Nanobody mutations at the roadblock dynein light chain surface

This site asks a binder to satisfy two kinds of chemistry at once. One part is greasy, built from aliphatic and aromatic side chains on a helix and neighbouring strands. Around it lie acidic and basic residues, so a side chain that suits one spot may meet the wrong charge or lose its water a few ångströms away. The target is the dynein light chain roadblock from Schizophora, a small subunit of the dynein motor, and the binder is a nanobody (VHH). Everything below, structures and outcomes alike, is computed, not measured: plausible model output that no experiment has checked.

Target sequence: MNRILEKVIHQNGTIVDRILSEHTIGYVVSDNTANAVAETSFDNTSAQAILKHLHGLLVSTCQSVVRDIDPSNKLCFMRLGTRKFEYLVAPEEYFTITVVQ
Starting binder sequence: QVQLQESGGGLVQAGGSLRLSCAASGTNIVVFSFGWYRQAPGKERELVAGISPRGGTDYADSVKSRFTISRDNAKNTVYLQMNSLKPEDTAVYYCAAVSLIRRDEEYWGQGTQVTVSS

Co-folded model of the target and the binder:
């Protein structure tokens, strides 16, 4: 691989490498500008639920909480453990990724 | 199926400008890295510009300051603005894409010819 593309691919590492694992059940990527699912391994109904509740409601609320506690800080990552699944949520400027494991 | 289609190539005089487009279909490009490659006759294919999902860019030394890579996620399109063109820039230009998520998969366009005359 050419150094330029390799460098660009690995810029700021490794969001996906940090949250994807061999035990990953599935994922949802949203386009933050379009407010829409960009890519998912789930069916449409499940992906839309994650978009609406995790990427929309929960991320927005947690971002506001973090800013209200410390205005110079921002939310980078959330982990929600439940009885059945673990949700790993990484909001970025242009996209948001949830991995379920 | 992910497909990439280049456009905007052509014949231009030295010192002129062209803008290449790479239109993607079959996916949302928001998590894709893109590269523009070129191949001149008798030479190996070389990467000239790259852009990440976060918007970070890098360039080959031979095109730095003359070429600008950009993306418009709303139009699902990546661009290469080529200014101050030289005869040495004459090549077939290819768009290539790699997903941040599915990094084993590379997608390539068919290429567009750029010819810079003296």

Numbering runs sequentially along each chain, not by an antibody scheme. In the starting model, binder CDR1 places Val30 and Val31 near target Val29, Asp31, Tyr94 and Phe95. CDR2 pairs Arg54 with target Glu92 and Asp58 with target Lys7. CDR3 brings Leu100 and Ile101 to the greasy patch, while Arg102 and Arg103 pair with target Glu39 and Asp17. Each trial is compared with the parent sequence, the best design so far.

1. Trial 1 combines T57D in CDR2 with S99I and I101L in CDR3. The variant is predicted to bind more weakly, and the parent sequence stays. Asp57 only grazes target Asn12, where Thr57 had no steady contact. Ile99 gains contact with target Glu39, and Leu101 keeps Tyr27 and Val29 while adding Leu20. Yet binder Arg102 loses its salt bridge with Glu39, and that lost charge pairing may outweigh the added greasy contact.

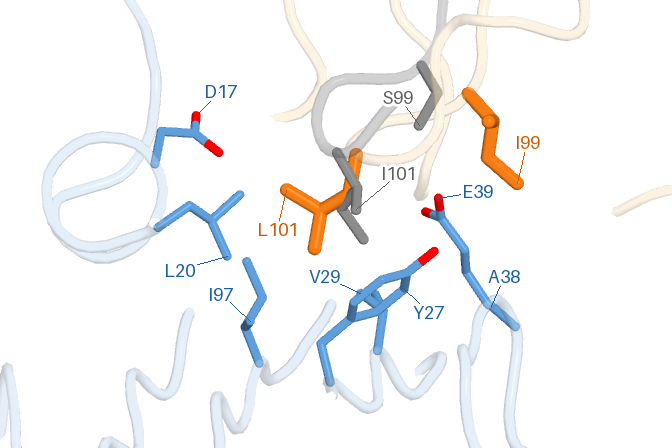
Close-up of S99I and I101L, with the old side chains gray, the new ones orange and target residues including Leu20, Tyr27, Val29 and Glu39 blue. Dashes in these pictures mark polar contacts in a single prediction; only those that persist from model to model count as bonds in the text.

2. Trial 2 combines G50F in CDR2 with R102Y and E106L in CDR3. The modelled interface deteriorates badly, and the parent sequence stays. Before the change, Gly50 lies lightly against target Val8, Arg102 pairs with Glu39, and Glu106 brushes Met1. Afterwards the model settles on no reliable arrangement, so no new contacts can be read. Putting a large ring where glycine had no side chain may cause crowding, but the three mutations cannot be separated.

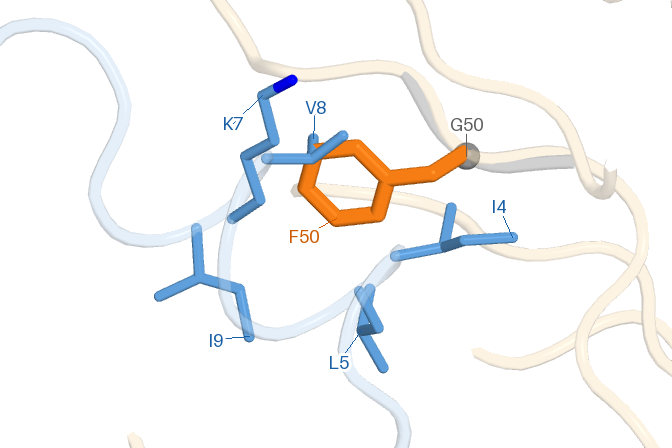
Close-up of G50F, laid onto the earlier design's pose, near target Leu5, Lys7, Val8 and Ile9.

3. Trial 3 pairs D58N in CDR2 with L100I in CDR3. This variant is predicted to bind more weakly, so the parent sequence is kept. Asp58 gives up its salt bridge with target Lys7, and Asn58 rests against Val8 instead. Leu100 sits firmly against target Val16 and Phe95, whereas Ile100 makes only light contact there and with Asn12. At position 58, the charge may have been lost without enough new side-chain surface to compensate.

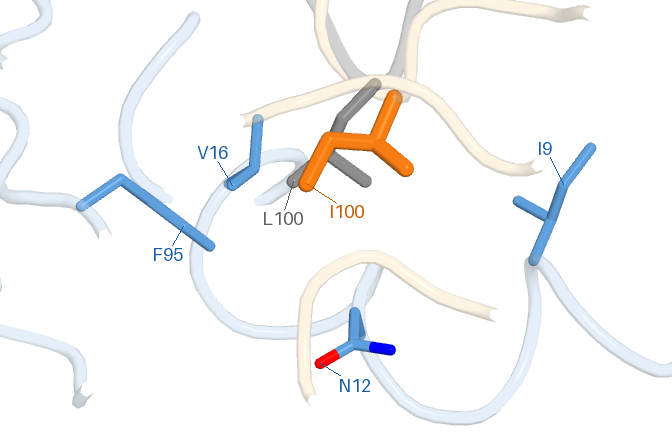
Close-up of L100I beside target Ile9, Asn12, Val16 and Phe95.

4. Trial 4 pairs P53A with D58Y, both in CDR2. The pair is predicted to bind more tightly and becomes the new parent sequence. Pro53 had only grazed target Tyr94 and Phe95; Ala53 forms a hydrogen bond to Asn12 through its backbone. Tyr58 trades the salt bridge with target Lys7 for packing against that same residue. Elsewhere, binder Ser33 and the Arg54 backbone gain hydrogen bonds to Asn12, and Tyr37 gains one to the Leu5 backbone, while Leu47 loses Ile4. The broad tyrosine ring may make up for the missing charge by covering more of the lysine.

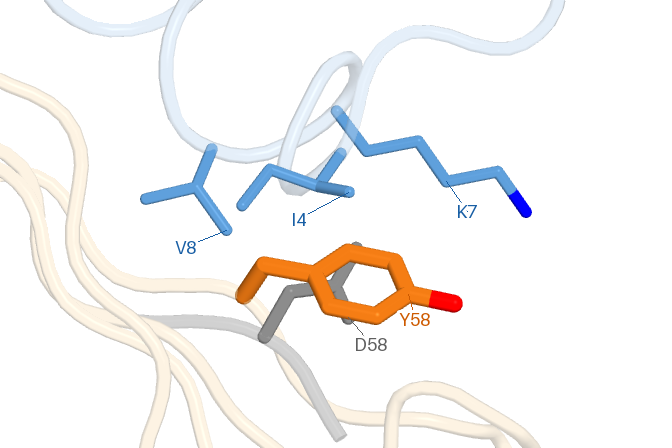
Close-up of D58Y beside target Ile4, Lys7 and Val8.

5. Trial 5 pairs G55R in CDR2 with V98M in CDR3. The prediction is essentially unchanged, and the parent sequence stays. Arg55 lies against target Tyr94, which Gly55 had only brushed. Val98 contacts Ile4, Leu5 and Ile9; Met98 sits on Glu6 instead. The whole pose shifts, and the hydrogen bonds from Ser33 to Asn12 and from Tyr37 to the Leu5 backbone disappear. The contacts do not explain why such losses leave the ranking level.

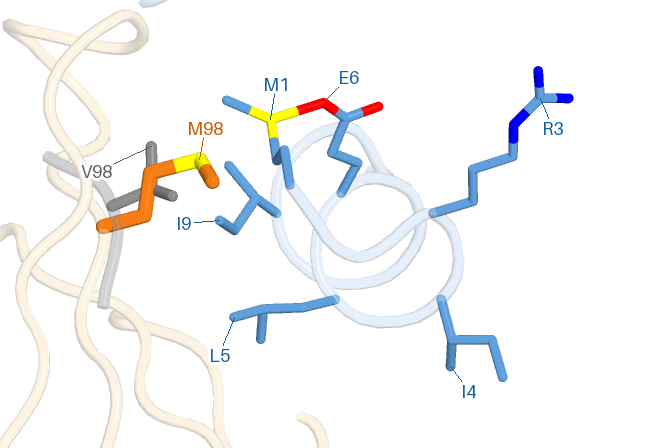
Close-up of V98M beside target Ile4, Leu5, Glu6 and Ile9.

6. Trial 6 pairs S52Y with R54L, neighbours in CDR2. The modelled interface deteriorates sharply, and the parent sequence stays. Ser52 had touched target Val8 and Gln11 and hydrogen-bonded to Asn12; Arg54 had bridged to Glu92 and also contacted Asn12 and Phe95. The variant yields no dependable pose, so what replaces these contacts is unknown. Tyrosine may simply be too large for the place of a small serine, though R54L could share the blame.

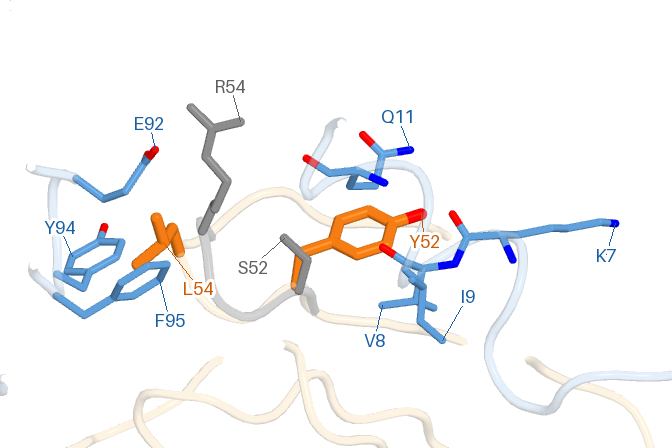
Close-up of S52Y and R54L, laid onto the earlier design's pose, near target Val8, Gln11, Glu92 and Phe95.

7. Trial 7 combines A53W and R54H in CDR2 with R103W in CDR3. It is predicted to bind far more weakly, leaving the parent sequence in place. The residues being replaced make a backbone hydrogen bond to target Asn12 (Ala53), a salt bridge with Glu92 (Arg54), and a salt bridge with Asp17 plus contact with Arg3 (Arg103). None can be traced in the variant, whose pose is unreliable. The bulk of Trp53 is one possible cause, but the trial cannot isolate it.

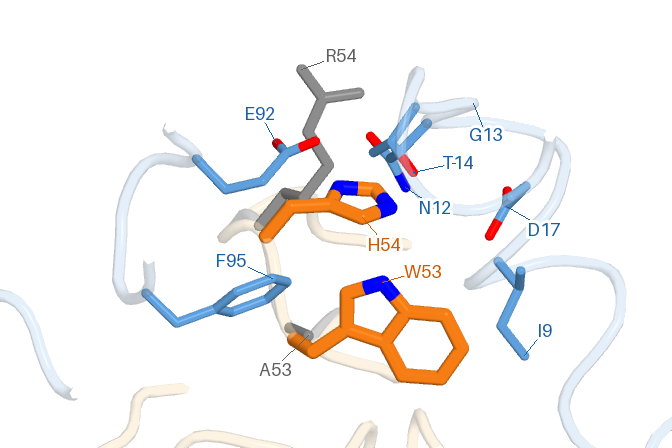
Close-up of A53W and R54H near target Asn12, Thr14, Glu92 and Phe95.

8. Trial 8 pairs V30F in CDR1 with R102Y in CDR3. The modelled interface again deteriorates by a wide margin, and the parent sequence stays. Val30 had nestled against target Asp31, Tyr94 and Phe95, and Arg102 had paired with Glu39. No trustworthy pose shows where Phe30 or Tyr102 would go. Tyrosine is uncharged at neutral pH, so losing the attraction to Glu39 may contribute, as it may have in trial 2.

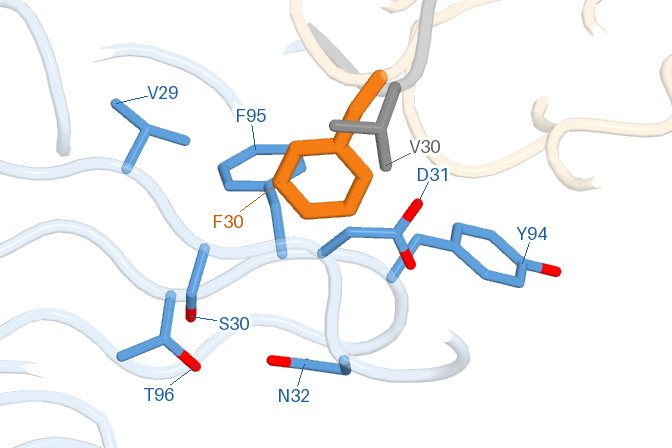
Close-up of V30F, laid onto the earlier design's pose, near target Val29, Asp31, Tyr94 and Phe95.

9. Trial 9 combines S33H and F34I in CDR1 with R54N in CDR2. The variant is predicted to bind more tightly and becomes the parent sequence. His33 gives up the serine's hydrogen bond to target Asn12 and packs against Ile9. Ile34, like Phe34, touches the target only lightly. Asn54 loses the salt bridge but still contacts Glu92. Around them, Ala53 reaches Phe95, Tyr58 adds Val8, and the Thr57 backbone hydrogen-bonds to Asn12, while Ser52 loses Val8 and Asn12. With gains and losses this mixed, the contacts give no clear reason for the improvement.

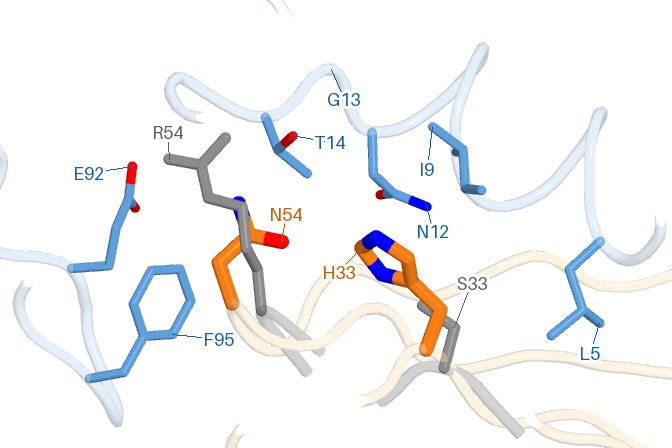
Close-up of S33H and R54N beside target Ile9, Asn12, Glu92 and Phe95.

10. Trial 10 combines I34L in CDR1, Y58Q in CDR2 and R103L in CDR3. Predicted binding is far weaker, and the parent sequence stays. Leu34 touches target Leu5 as slightly as Ile34 did. Gln58 keeps Lys7 but drops Val8. Leu103 loses the salt bridge with Asp17 and the contact with Ile9. The hydrogen bonds from Asn28 to Asp31 and from the Thr57 backbone to Gln11 and Asn12 vanish as well. Uncharged leucine cannot pair with an acid, which may explain part of the fall.

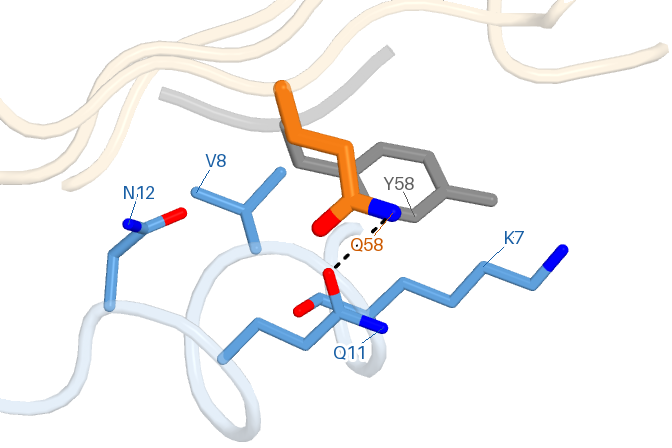
Close-up of Y58Q beside target Lys7, Val8, Gln11 and Asn12.

11. Trial 11 pairs V98A with S99G, adjacent in CDR3. The modelled interface improves, and this variant becomes the parent sequence. Ala98 keeps target Ile4 but releases Leu5, and position 99 has no steady contact before or after. The gains lie elsewhere: Val31 meets Ala38, Ile101 adds Glu39, and Arg103 packs against Arg3, though its salt bridge with Asp17 is lost. Smaller side chains may give the loop more room to settle.

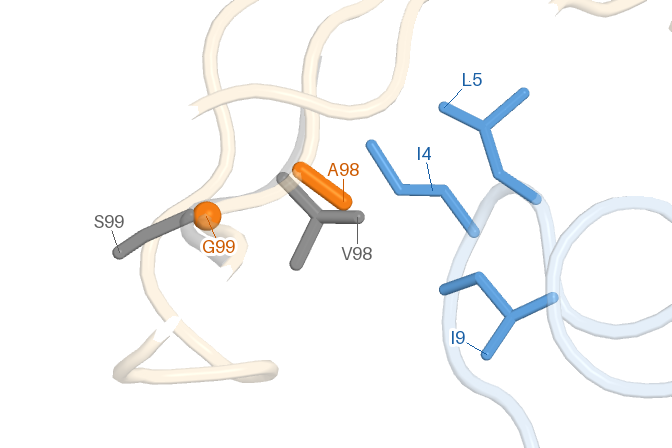
Close-up of V98A and S99G beside target Ile4, Leu5 and Ile9.

12. Trial 12 pairs A97L with I101L, both in CDR3. The variant is predicted to bind more weakly, and the parent sequence stays. Leu97 touches target Ile4 and Leu5 as faintly as Ala97 did. Leu101 keeps Tyr27, Val29 and Glu39 but loses Leu20. Arg103 also loses a salt bridge with Glu6, and Val31 its contact with Ala38. Leucine and isoleucine are similarly greasy, so side-chain shape may matter at position 101.

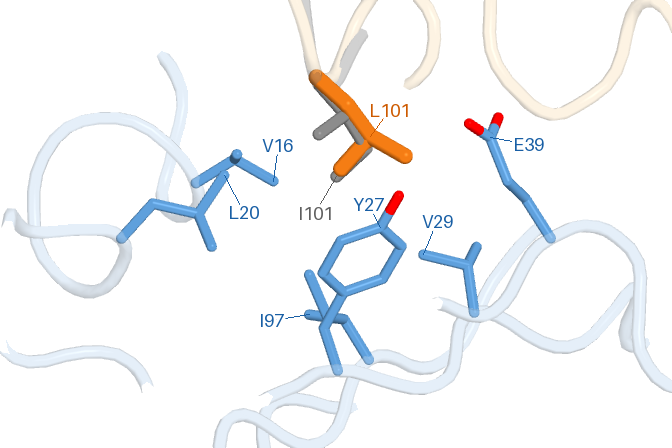
Close-up of I101L beside target Leu20, Tyr27, Val29 and Glu39.

13. Trial 13 combines A98F, I101V and Y107I, all in CDR3. Predicted binding weakens, and the parent sequence stays. Phe98 leaves target Ile4 for Asn2 and Leu5. Val101 retains only Tyr27 of the four residues Ile101 had contacted, and Ile107 loses a faint touch on Ile4. Tyr37 also loses Leu5, although Arg103 regains its salt bridge with Asp17. The bulk of Phe98 may disturb the loop, but the other mutations could contribute.

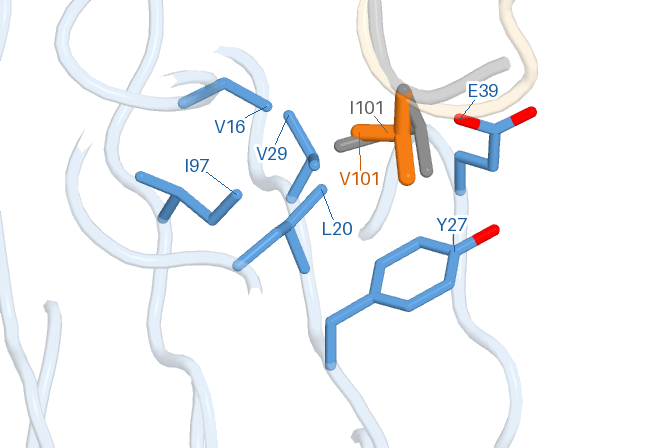
Close-up of I101V beside target Leu20, Tyr27, Val29 and Glu39.

14. Trial 14 pairs G56T in CDR2 with R103W in CDR3. The variant is predicted to bind more weakly, so the parent sequence stays. Thr56 loses the glancing contact Gly56 had with target Asn12. Trp103 still packs against Arg3 and gains a backbone hydrogen bond to it, but the salt bridge with Glu6 and the contact with Ile9 are gone. So is the hydrogen bond from Glu106 to the Ile4 backbone. An uncharged tryptophan cannot replace arginine's pairing with an acid, a likely part of the loss.

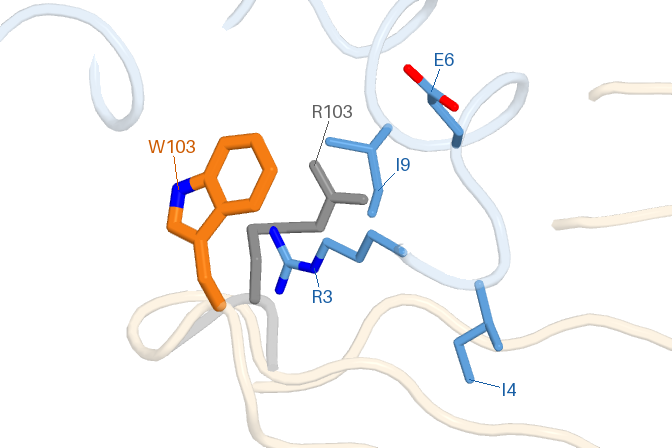
Close-up of R103W beside target Arg3, Ile4, Glu6 and Ile9.

15. Trial 15 pairs N54A in CDR2 with I101V in CDR3. The prediction barely moves, and the parent sequence stays. Asn54 rests against target Thr14 and Phe95; Ala54 only skims Phe95 and its neighbours from Glu92 to Tyr94. Val101 keeps Leu20 and Tyr27 but loses Val29 and Glu39. The thinner contacts do not show why the ranking holds level.

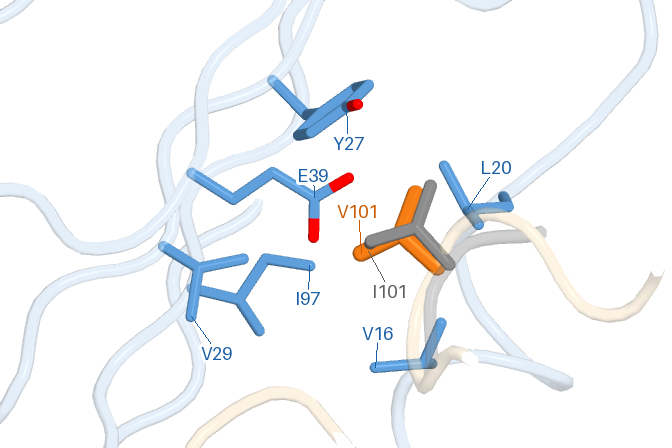
Close-up of I101V beside target Val16, Leu20, Tyr27 and Val29.

16. Trial 16 pairs Y58R in CDR2 with L100N in CDR3. The modelled interface deteriorates severely, and the parent sequence stays. Tyr58 had covered target Lys7 and Val8, and Leu100 had sat against Val16 and Phe95. The variant gives no pose firm enough to show what follows. Arg58 would bring positive charge towards Lys7, a plausible source of repulsion, while Asn100 puts a polar group in a greasy spot; their effects cannot be divided.

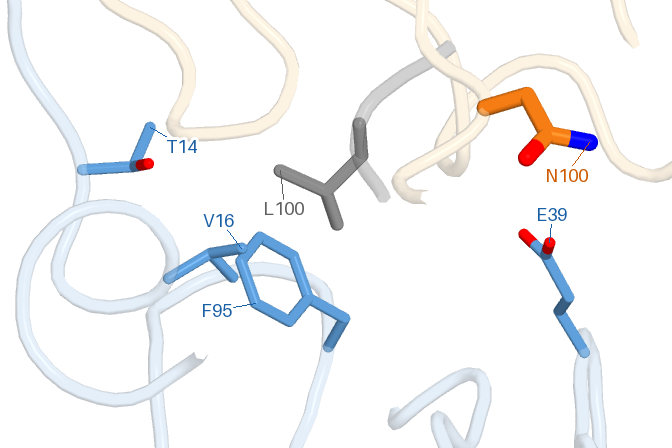
Close-up of L100N, laid onto the earlier design's pose, near target Thr14, Val16, Glu39 and Phe95.

The overall best is the design from trial 11, predicted to bind far more tightly than the start. It carries S33H, F34I, P53A, R54N, D58Y, V98A and S99G.

Final binder sequence: QVQLQESGGGLVQAGGSLRLSCAASGTNIVVFHIGWYRQAPGKERELVAGISANGGTYYADSVKSRFTISRDNAKNTVYLQMNSLKPEDTAVYYCAAAGLIRRDEEYWGQGTQVTVSS

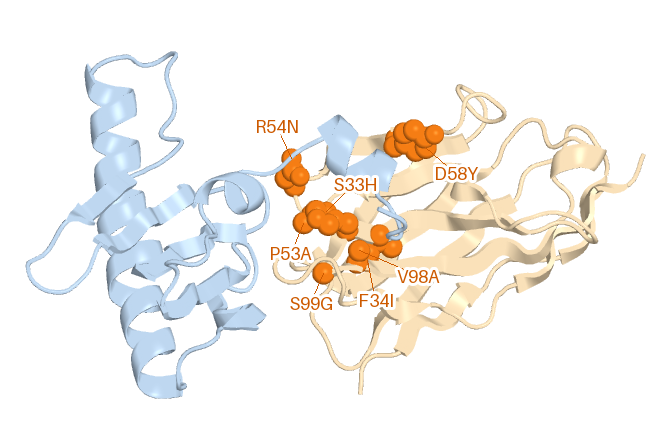
The whole final complex, with the target pale blue, the binder pale orange and the side chains that differ from the start shown as orange spheres.

What this target wants from a binder

The predictions favor a greasy centre in CDR3. Leu100 fills the spot by target Val16 and Phe95, and both replacements tried there accompany losses. Ile101 spans Leu20, Tyr27 and Val29; leucine appears only in weaker variants, while valine is level in one pairing and weaker in another. Beside them, arginine suits positions 102 and 103, facing Glu39 and Glu6. Every uncharged replacement at either position comes with a loss, though always alongside other mutations.

In CDR2, tyrosine at position 58 looks best over Lys7 and Val8; asparagine, glutamine and arginine all occur in weaker variants. Position 54 does not seem to need a charge, since asparagine is part of an improvement and alanine of a level result. Small residues are the safer choice at 50, 52 and 53, where large aromatics coincide with the collapse of the predicted pose. Small also looks best at 98 and 99.

In CDR1, Val30 and Val31 supply greasy contacts, Asn28 hydrogen-bonds to Asp31, and His33 covers Ile9. What the predictions advise against is bulk in tight loop positions, lost arginines opposite the acids, and added positive charge near Lys7. Because every trial combined mutations, these are leads for single-mutation tests, not settled rules.